Student: One residue stands out in this target's binding site: a tryptophan on a helix, set among leucines, a phenylalanine and a methionine. The binder is a nanobody. Here are the two chains.
Target, a Sel1 repeat family protein from Reyranella soli: MGADRGDPACQSMLGLLYFRGQGVPQDYVLAHKWLNLAASAAEPDAVGWRDQIASMMTSQQIAEAQRLARDWKPK
Starting nanobody, the first incumbent: QVQLVESGGGLVQPGGSLRLSCAASGFTFSEYVMNWYRQVPGQGLEWVTSILPGGSTYYADSVKGRFTVSRDNPKSTVSLQMNSLKPEDTGVYYCMAWRLLPLSPDHWGQGTQVTVSS

Co-folded model of the target and the binder:
């Protein structure tokens, strides 16, 4: 569970899994959250992926995803 | 034309191994997330594993530690090594490719049958 420990590659992967609903229920808010965290850790592809997913979200969904990323703490 | 062709399925006893392969053509393979799904009799389509363009992998809990996905970008292939097979792994295994940026449609193979039976 590298995403919960701050591993950017694991965070990007979890974001993509939430985008697709692969192994988890599909959730664009959580997808954006995890890609945003990966992006803040300088994972190169994460910014582009986050922004692509954001183009499919409402401003309220983006604000919630941004709040979840801000409140997240590594385990 | 996009094509994904799975191979390597068959009949195997519990505890056995199989290696599946998926040959891809018609798109820039290195840009795509490659995925394995399976359709288990009496159940819906189940995600098994994904491998990202950069090589990072993720597995469903039911297969973690037994299955290993890999990709060979120069040969445009993705492989699934399946060890310690169980009867519940029986199903049709599908290769699937998608890319987020720019977003692609989902591309599916026709599947290969895996049967785990004593």
């Amino acid at each position: 569970m590298g995403a919960d420990r701050g591993d950017p590659a694991c965070q990007s992967m979890l974001g993509l899994l939430y985008f697709r609903g692969q192994g988890v229920p599909q959730d664009y808010v959580l997808a954006h959250k995890w890609l945003n965290l990966a992006a803040s850790a300088a994972e190169p592809d994460a910014v582009g992926w986050r922004d692509q997913i954001a183009s499919m979200m409402t401003s309220q969904q983006i604000a919630e995803a941004q709040r979840l990323a801000r409140d997240w703490k590594p385990k | 034309q996009v094509q994904l062709v799975e191979s390597g399925g068959g009949l195997v006893q519990p505890g056995g191994s199989l290696r599946l392969s998926c040959a891809a053509s018609g798109f820039t393979f290195s840009e795509y997330v490659m995925n394995w799904y399976r359709q288990v009799p009496g159940q819906g389509l189940e995600w098994v594993t994904s491998i990202l363009p950069g090589g990072s992998t993720y597995y469903a809990d039911s297969v973690k530690g037994r299955f290993t996905v890999s990709r060979d970008n120069p040969k445009s292939t993705v492989s699934l090594q399946m060890n310690s097979l169980k009867p519940e792994d029986t199903g049709v295994y599908y290769c699937m490719a998608w890319r987020l940026l720019p977003l692609s449609p989902d591309h599916w193979g026709q599947g290969t049958q895996v049967t785990v039976s004593s």

Tutor: Number each chain sequentially from its first residue, and that tryptophan is the target's W49. Around it lie the target's L16, F19, I53 and M13, with charged residues such as R5, R20, E43 and D45 towards the edges. The binder reaches them mainly through CDR2 and CDR3. Poses and binding verdicts alike are computed, presumably reasonable guesses, and nothing here is measured.

Student: Start in CDR2, where the binder's Y58 packs against the target's M13. What is your verdict on Y58P: a help, a hindrance, or neither for binding the target?

Tutor: A help, by prediction, so this candidate becomes the incumbent. P58 now lies against A9, C10 and M13. The whole pose shifts too: G54's backbone hydrogen-bonds to D45, S56 bonds to E43, and D61 forms a salt bridge with R5, while W98 and L100 give up some contacts. A compact, greasy proline plausibly suits this small-residue surface better than a large tyrosine.

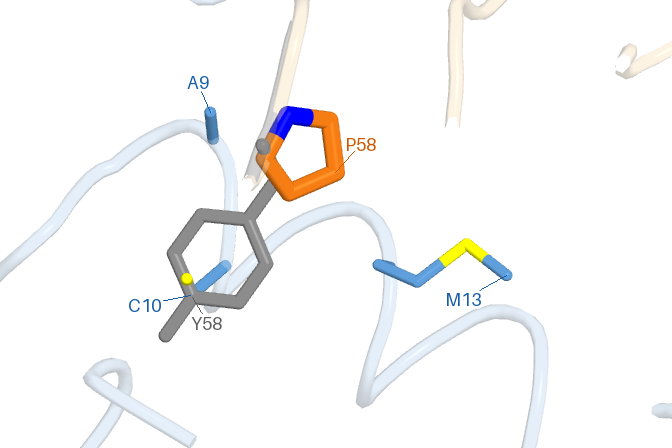
Y58P with the target's A9, C10 and M13; the old side chain is gray, the new one orange and the target blue. Each close-up shows one of several predicted models, with close polar atoms joined by dashes; the text follows the consensus of the predictions, so the two can differ.

Student: Now CDR3. L101 packs on the target's Q52. Would L101R hurt how this binder sticks to the target?

Tutor: Yes, it's predicted to hurt, and the incumbent stays. That is despite R101 packing on G48 and Q52 and hydrogen-bonding to Q52. L100 loses L16 and L103 loses R20. Perhaps placing a charge beside a greasy patch costs more than the new bond returns.

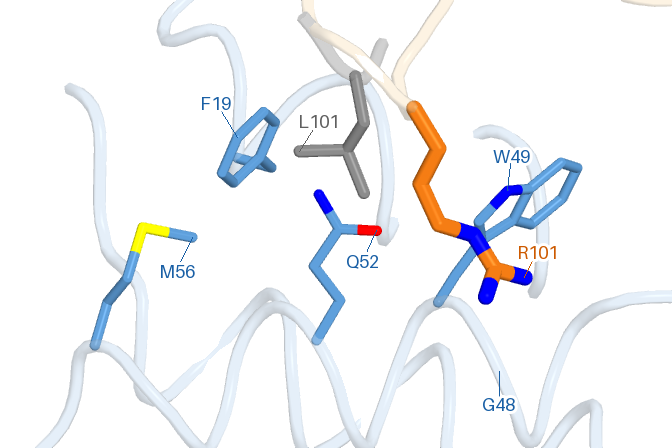
L101R with the target's F19, G48, W49, Q52 and M56.

Student: Back in CDR2, G54 has no side chain, and its backbone bonds to the target's D45. Does G54H sacrifice binding strength?

Tutor: Yes, predicted strength is sacrificed, so the change is dropped. H54 has no reliably modelled position, so its contacts can't be read. Size is a likely problem: a bulky ring replaces no side chain at all.

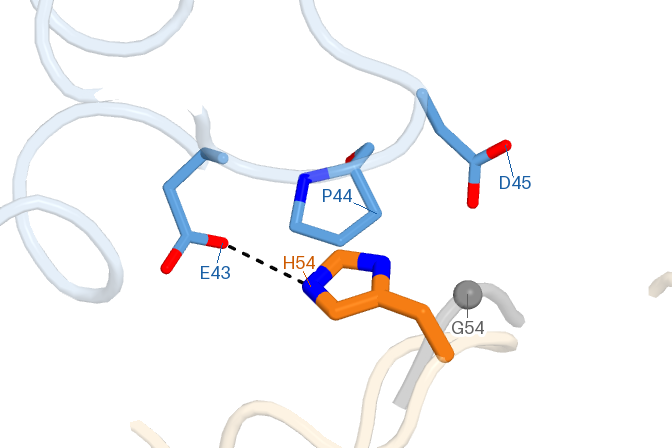
G54H with the target's E43, P44 and D45.

Student: Try something smaller there, along with a CDR3 change: G54S+L101I. G54 still offers its backbone to D45, and L101 still packs on Q52. A help, a hindrance, or neither?

Tutor: Neither, really, by prediction; the incumbent is kept. S54 packs on P44 but the backbone bond to D45 goes, while I101 touches W49 and Q52. Elsewhere D61 bonds to M1's backbone, and L100 loses L16. Gains and losses may cancel, but the pair can't show what either change does alone.

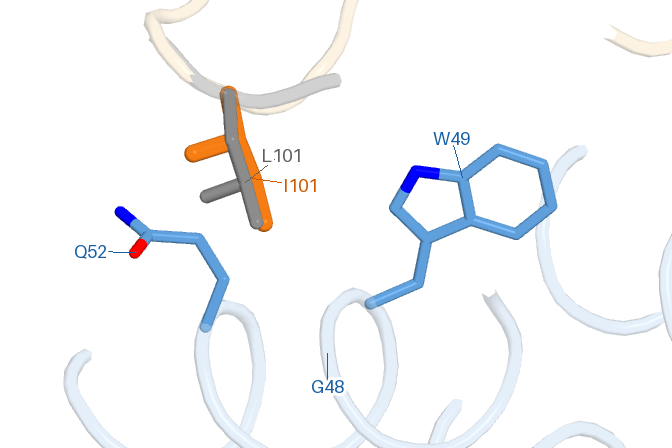
L101I, from the pair G54S+L101I, with the target's G48, W49 and Q52.

Student: Next to it, the binder's P53 packs on W49 itself. Would P53Y hurt binding?

Tutor: Yes, it's predicted to hurt, and P53 stays. Y53 isn't placed with confidence. Aromatic rings often pair well with tryptophan, so chemistry alone doesn't condemn the change; tyrosine may simply be too large for the space proline fills.

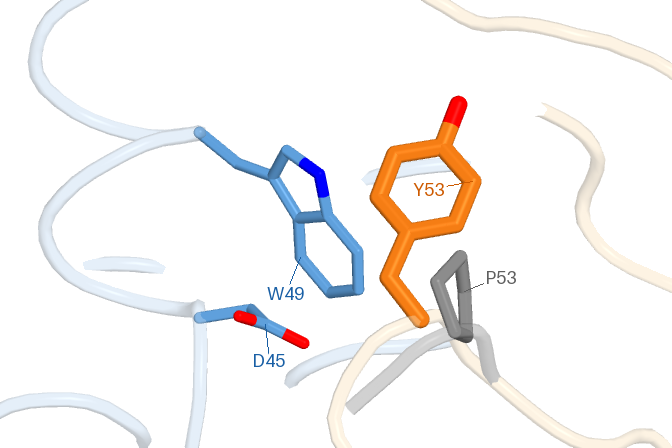
P53Y with the target's D45 and W49.

Student: L100 in CDR3 sits on L16, F19 and W49 of the target. Does L100K sacrifice binding strength?

Tutor: Yes, the prediction is a loss, and the incumbent keeps L100. K100 has no dependable position in the model. The likely reason is charge: lysine is a poor match for a surface made of leucine, phenylalanine and tryptophan.

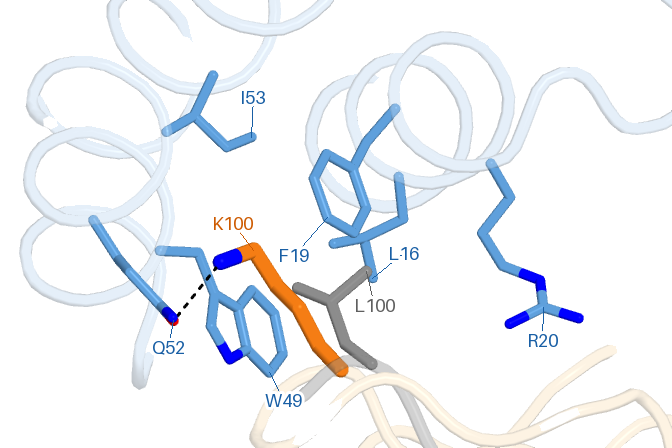
L100K with the target's L16, F19, R20, W49, Q52 and I53.

Student: Further along CDR3, P105 only grazes the target's R20. What's the verdict on P105K: a help, a hindrance, or neither?

Tutor: Neither, by prediction, so the incumbent doesn't change. K105 makes no steady contact with the target. With so little touching before or after, there is little to win or lose.

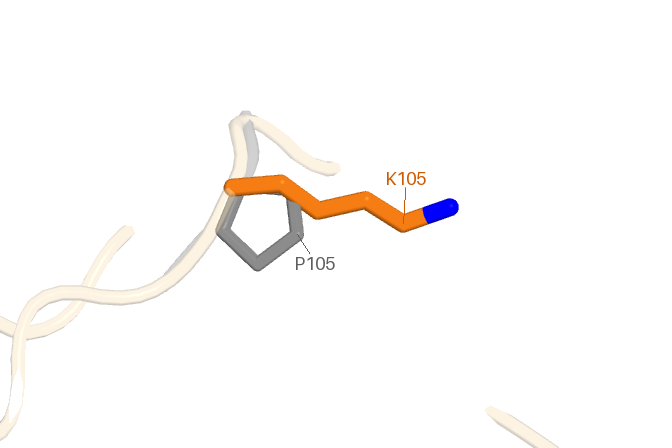
P105K, with no target residue close enough to be drawn.

Student: And with a small polar residue at the same place, P105S? The proline it replaces still just grazes R20. Would that hurt?

Tutor: No, likely no real effect, and P105 is retained. S105 finds no steady contact either. Lysine and serine differ greatly in size and charge, so their matching results suggest this position lies outside the working interface.

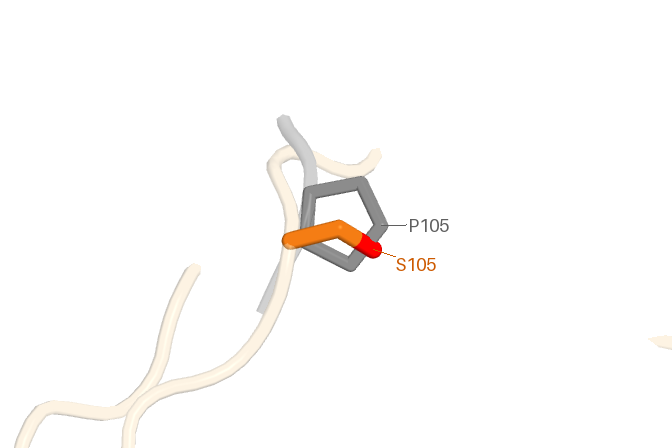
P105S, with no target residue close enough to be drawn.

Student: In CDR2, L52 packs on the target's L16 and W49. L52I keeps the same atoms in a different shape. Does it sacrifice binding strength?

Tutor: Yes, some strength is predicted to be lost, and L52 stays. Yet I52 touches more residues than before: S12, M13, L16 and W49. The backbone bond from G54 to D45 disappears, but on the whole the contacts don't explain this result.

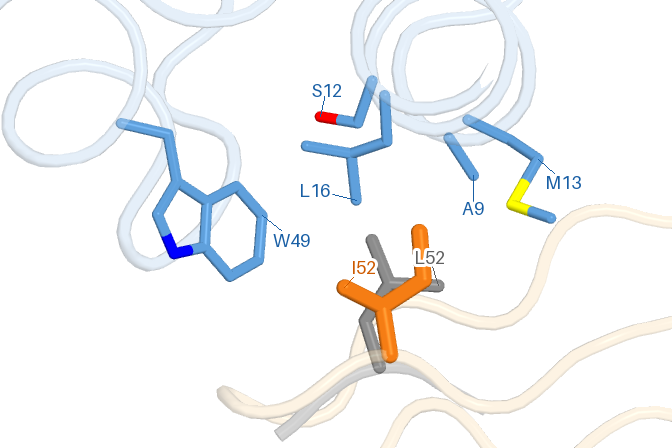
L52I with the target's A9, S12, M13, L16 and W49.

Student: Here is a candidate that restores the original tyrosine and also changes CDR3: P58Y+W98M. P58 packs on A9, C10 and M13, and W98 on L16 and R20. A help, a hindrance, or neither?

Tutor: A hindrance, and a large one by prediction; both changes are rejected. Neither Y58 nor M98 is placed confidently. Tyrosine already ranked below proline at 58, so it may carry part of the loss, but how much comes from giving up W98's broad aromatic surface can't be separated.

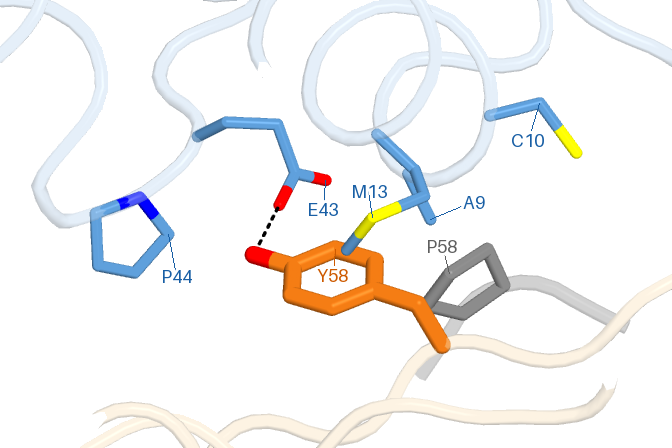
P58Y, from the pair P58Y+W98M, with the target's A9, C10, M13, E43 and P44.

Student: Return to L52, on L16 and W49, and make it aromatic: L52F. Would it hurt how this binder sticks to the target?

Tutor: No, it should help, according to the prediction, and F52 enters the incumbent. F52 packs on M13 and L16. W98 gains F19 and L100 gains I53, though L100 gives up L16 and G54 no longer holds D45 steadily. A larger greasy ring probably suits this patch.

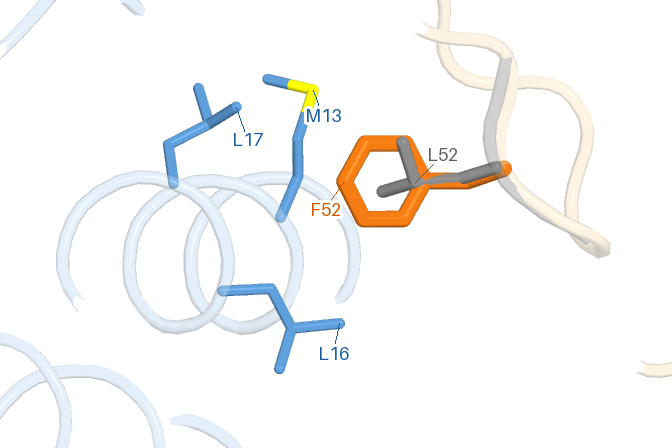
L52F with the target's M13, L16 and L17.

Student: So in this incumbent G54 has no steady contact with the target. Does G54S, now on its own, sacrifice binding strength?

Tutor: No, predicted strength improves, and S54 is carried forward. It packs on P44 and hydrogen-bonds to D45 through both side chain and backbone. D61 also bonds to M1's backbone. A small side chain seems to find contacts here that glycine can't offer.

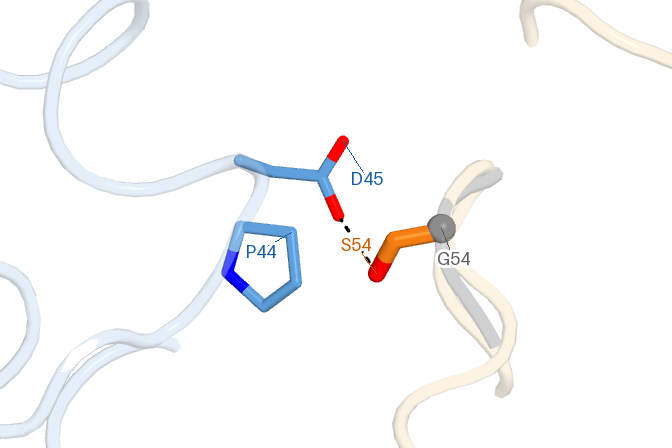
G54S with the target's P44 and D45.

Student: The next candidate pairs CDR1 with CDR3: N35I+L101V. N35 just brushes the target's M13, while L101 packs on G48, W49 and Q52. A help, a hindrance, or neither?

Tutor: A help, by prediction, and both changes join the incumbent. The contacts don't say why: I35 still only brushes M13, V101 keeps just Q52, and F52 lets go of L16. Nor can the gain be assigned to either change, since they arrive together.

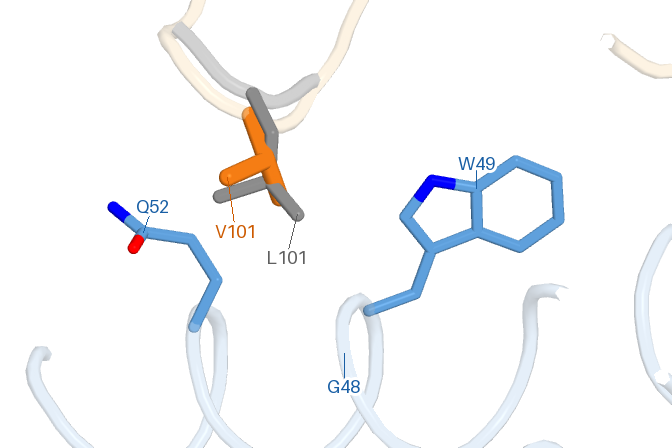
L101V, from the pair N35I+L101V, with the target's G48, W49 and Q52.

Student: S54 now packs on P44 and bonds twice to D45. S54A removes the hydroxyl. Would that hurt?

Tutor: No, likely no real effect is the prediction, so S54 stays. A54 still packs on P44, and its backbone still bonds to D45; only the side-chain bond is gone. That hints that the hydroxyl adds little, and that a small side chain is what matters.

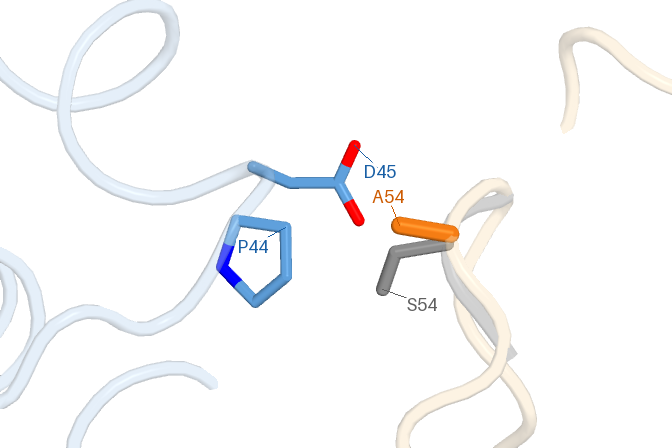
S54A with the target's P44 and D45.

Student: P58 still covers A9, C10 and M13. Does P58E sacrifice binding strength?

Tutor: Yes, a great deal, by prediction, and P58 is kept. E58 can't be placed confidently. A negative charge is a poor match for that greasy surface, which is the likeliest reason.

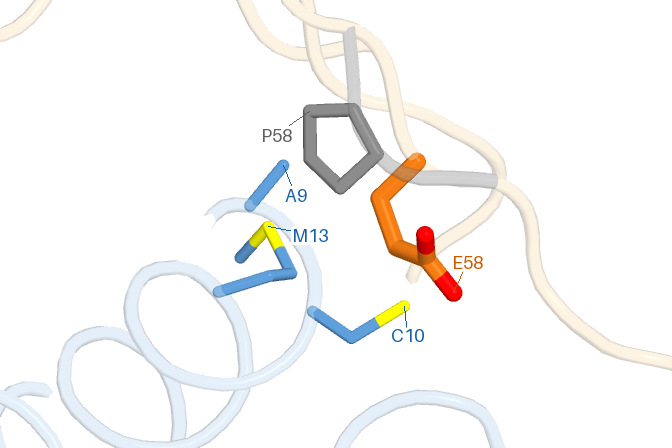
P58E with the target's A9, C10 and M13.

Student: S56, also in CDR2, hydrogen-bonds to the target's E43. What's the verdict on S56H: a help, a hindrance, or neither?

Tutor: A hindrance, predicted to be severe, so S56 remains. H56 has no trustworthy position. Histidine can hydrogen-bond too, so polarity alone doesn't explain the loss; its greater bulk may be what doesn't fit.

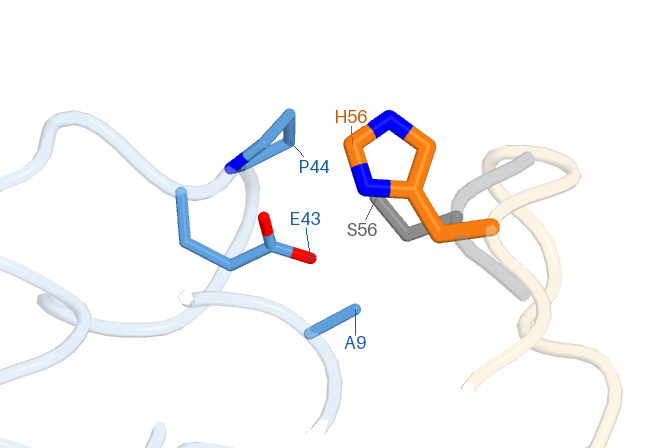
S56H with the target's A9, E43 and P44.

Student: Its neighbor T57 comes only marginally near A9. Would T57S hurt how this binder sticks to the target?

Tutor: No, the prediction shows no real effect, and the incumbent stands. S57 sits just as marginally near A9. The change removes only a methyl group where little contact exists.

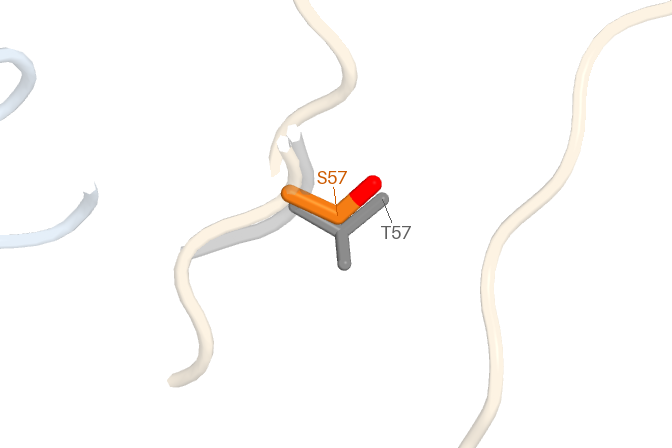
T57S, with no target residue close enough to be drawn.

Student: S50, at the start of CDR2, has a slight contact with M13. Does S50K sacrifice binding strength?

Tutor: Yes, heavily, by prediction, and S50 stays. K50 has no confident placement. A slight contact doesn't make a position free: a long, charged side chain probably sits badly beside greasy M13.

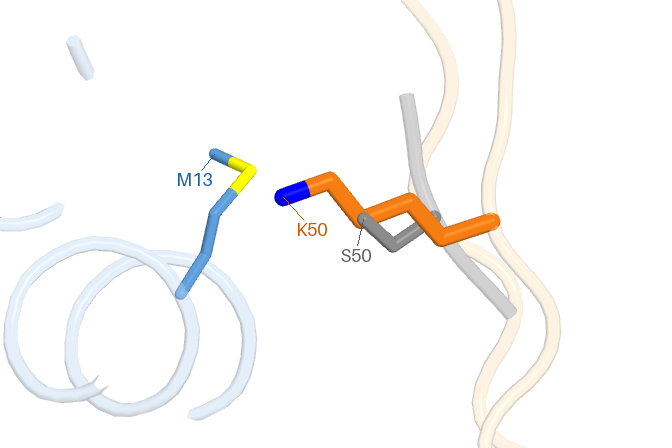
S50K with the target's M13.

Student: One more pair: P58F+L100I. P58 packs on A9, C10 and M13, and L100 on F19, W49, Q52 and I53. A help, a hindrance, or neither?

Tutor: A hindrance, again a large one by prediction, and the incumbent survives. Neither F58 nor I100 is confidently placed. Two well-packed positions change at once, so the loss can't be assigned to one of them.

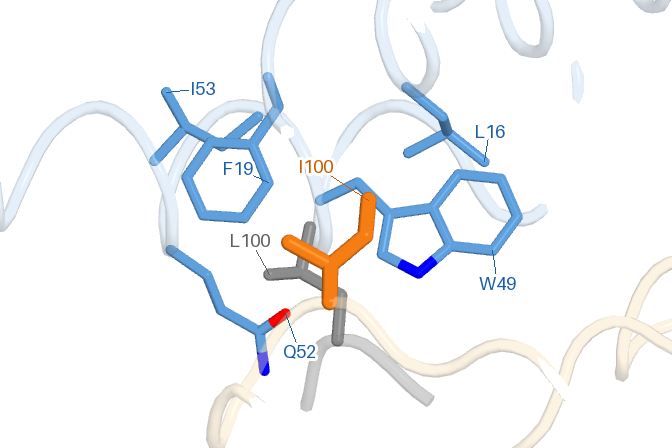
L100I, from the pair P58F+L100I, with the target's L16, F19, W49, Q52 and I53.

Student: Then which design is the overall best, and what does it carry?

Tutor: The incumbent after N35I+L101V, which also holds Y58P, L52F and G54S. It is predicted to bind far better than the starting nanobody.
Final nanobody: QVQLVESGGGLVQPGGSLRLSCAASGFTFSEYVMIWYRQVPGQGLEWVTSIFPSGSTPYADSVKGRFTVSRDNPKSTVSLQMNSLKPEDTGVYYCMAWRLVPLSPDHWGQGTQVTVSS

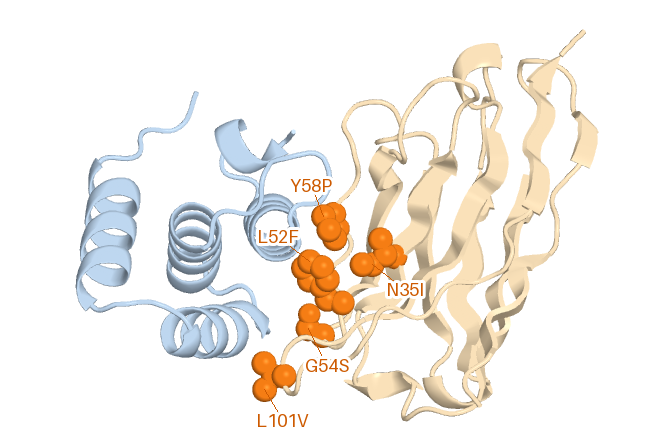
The whole final complex, target pale blue and binder pale orange, with the side chains that differ from the start shown as orange spheres.

Student: What does this target want from a binder?

Tutor: The predictions favor a greasy center with small, well-fitted pieces around it. In CDR3, L100 covers F19, W49, Q52 and I53, and lysine there is unfavorable; isoleucine was seen only in a losing pair. W98 packs on L16, F19 and R20, but its replacement was never tested alone. At 101, a greasy residue is favored over arginine, though valine's own share of the gain is unknown, as is that of I35.

In CDR2, position 52 favors phenylalanine over leucine, and leucine over isoleucine. Position 58 favors proline: tyrosine ranks lower and glutamate much lower, while phenylalanine failed only alongside another change. P53, against W49, is better left than made tyrosine. Position 54 wants something small, serine or alanine, beside P44 and D45, not histidine. Keep S56 near E43, and keep lysine away from position 50.

Around the rim, the final model pairs D61 with R5, K64 with D7 and D106 with R20. Those charges match well, but no change tested them. Positions 57 and 105 look tolerant, so they offer room for other needs more than for stronger predicted binding.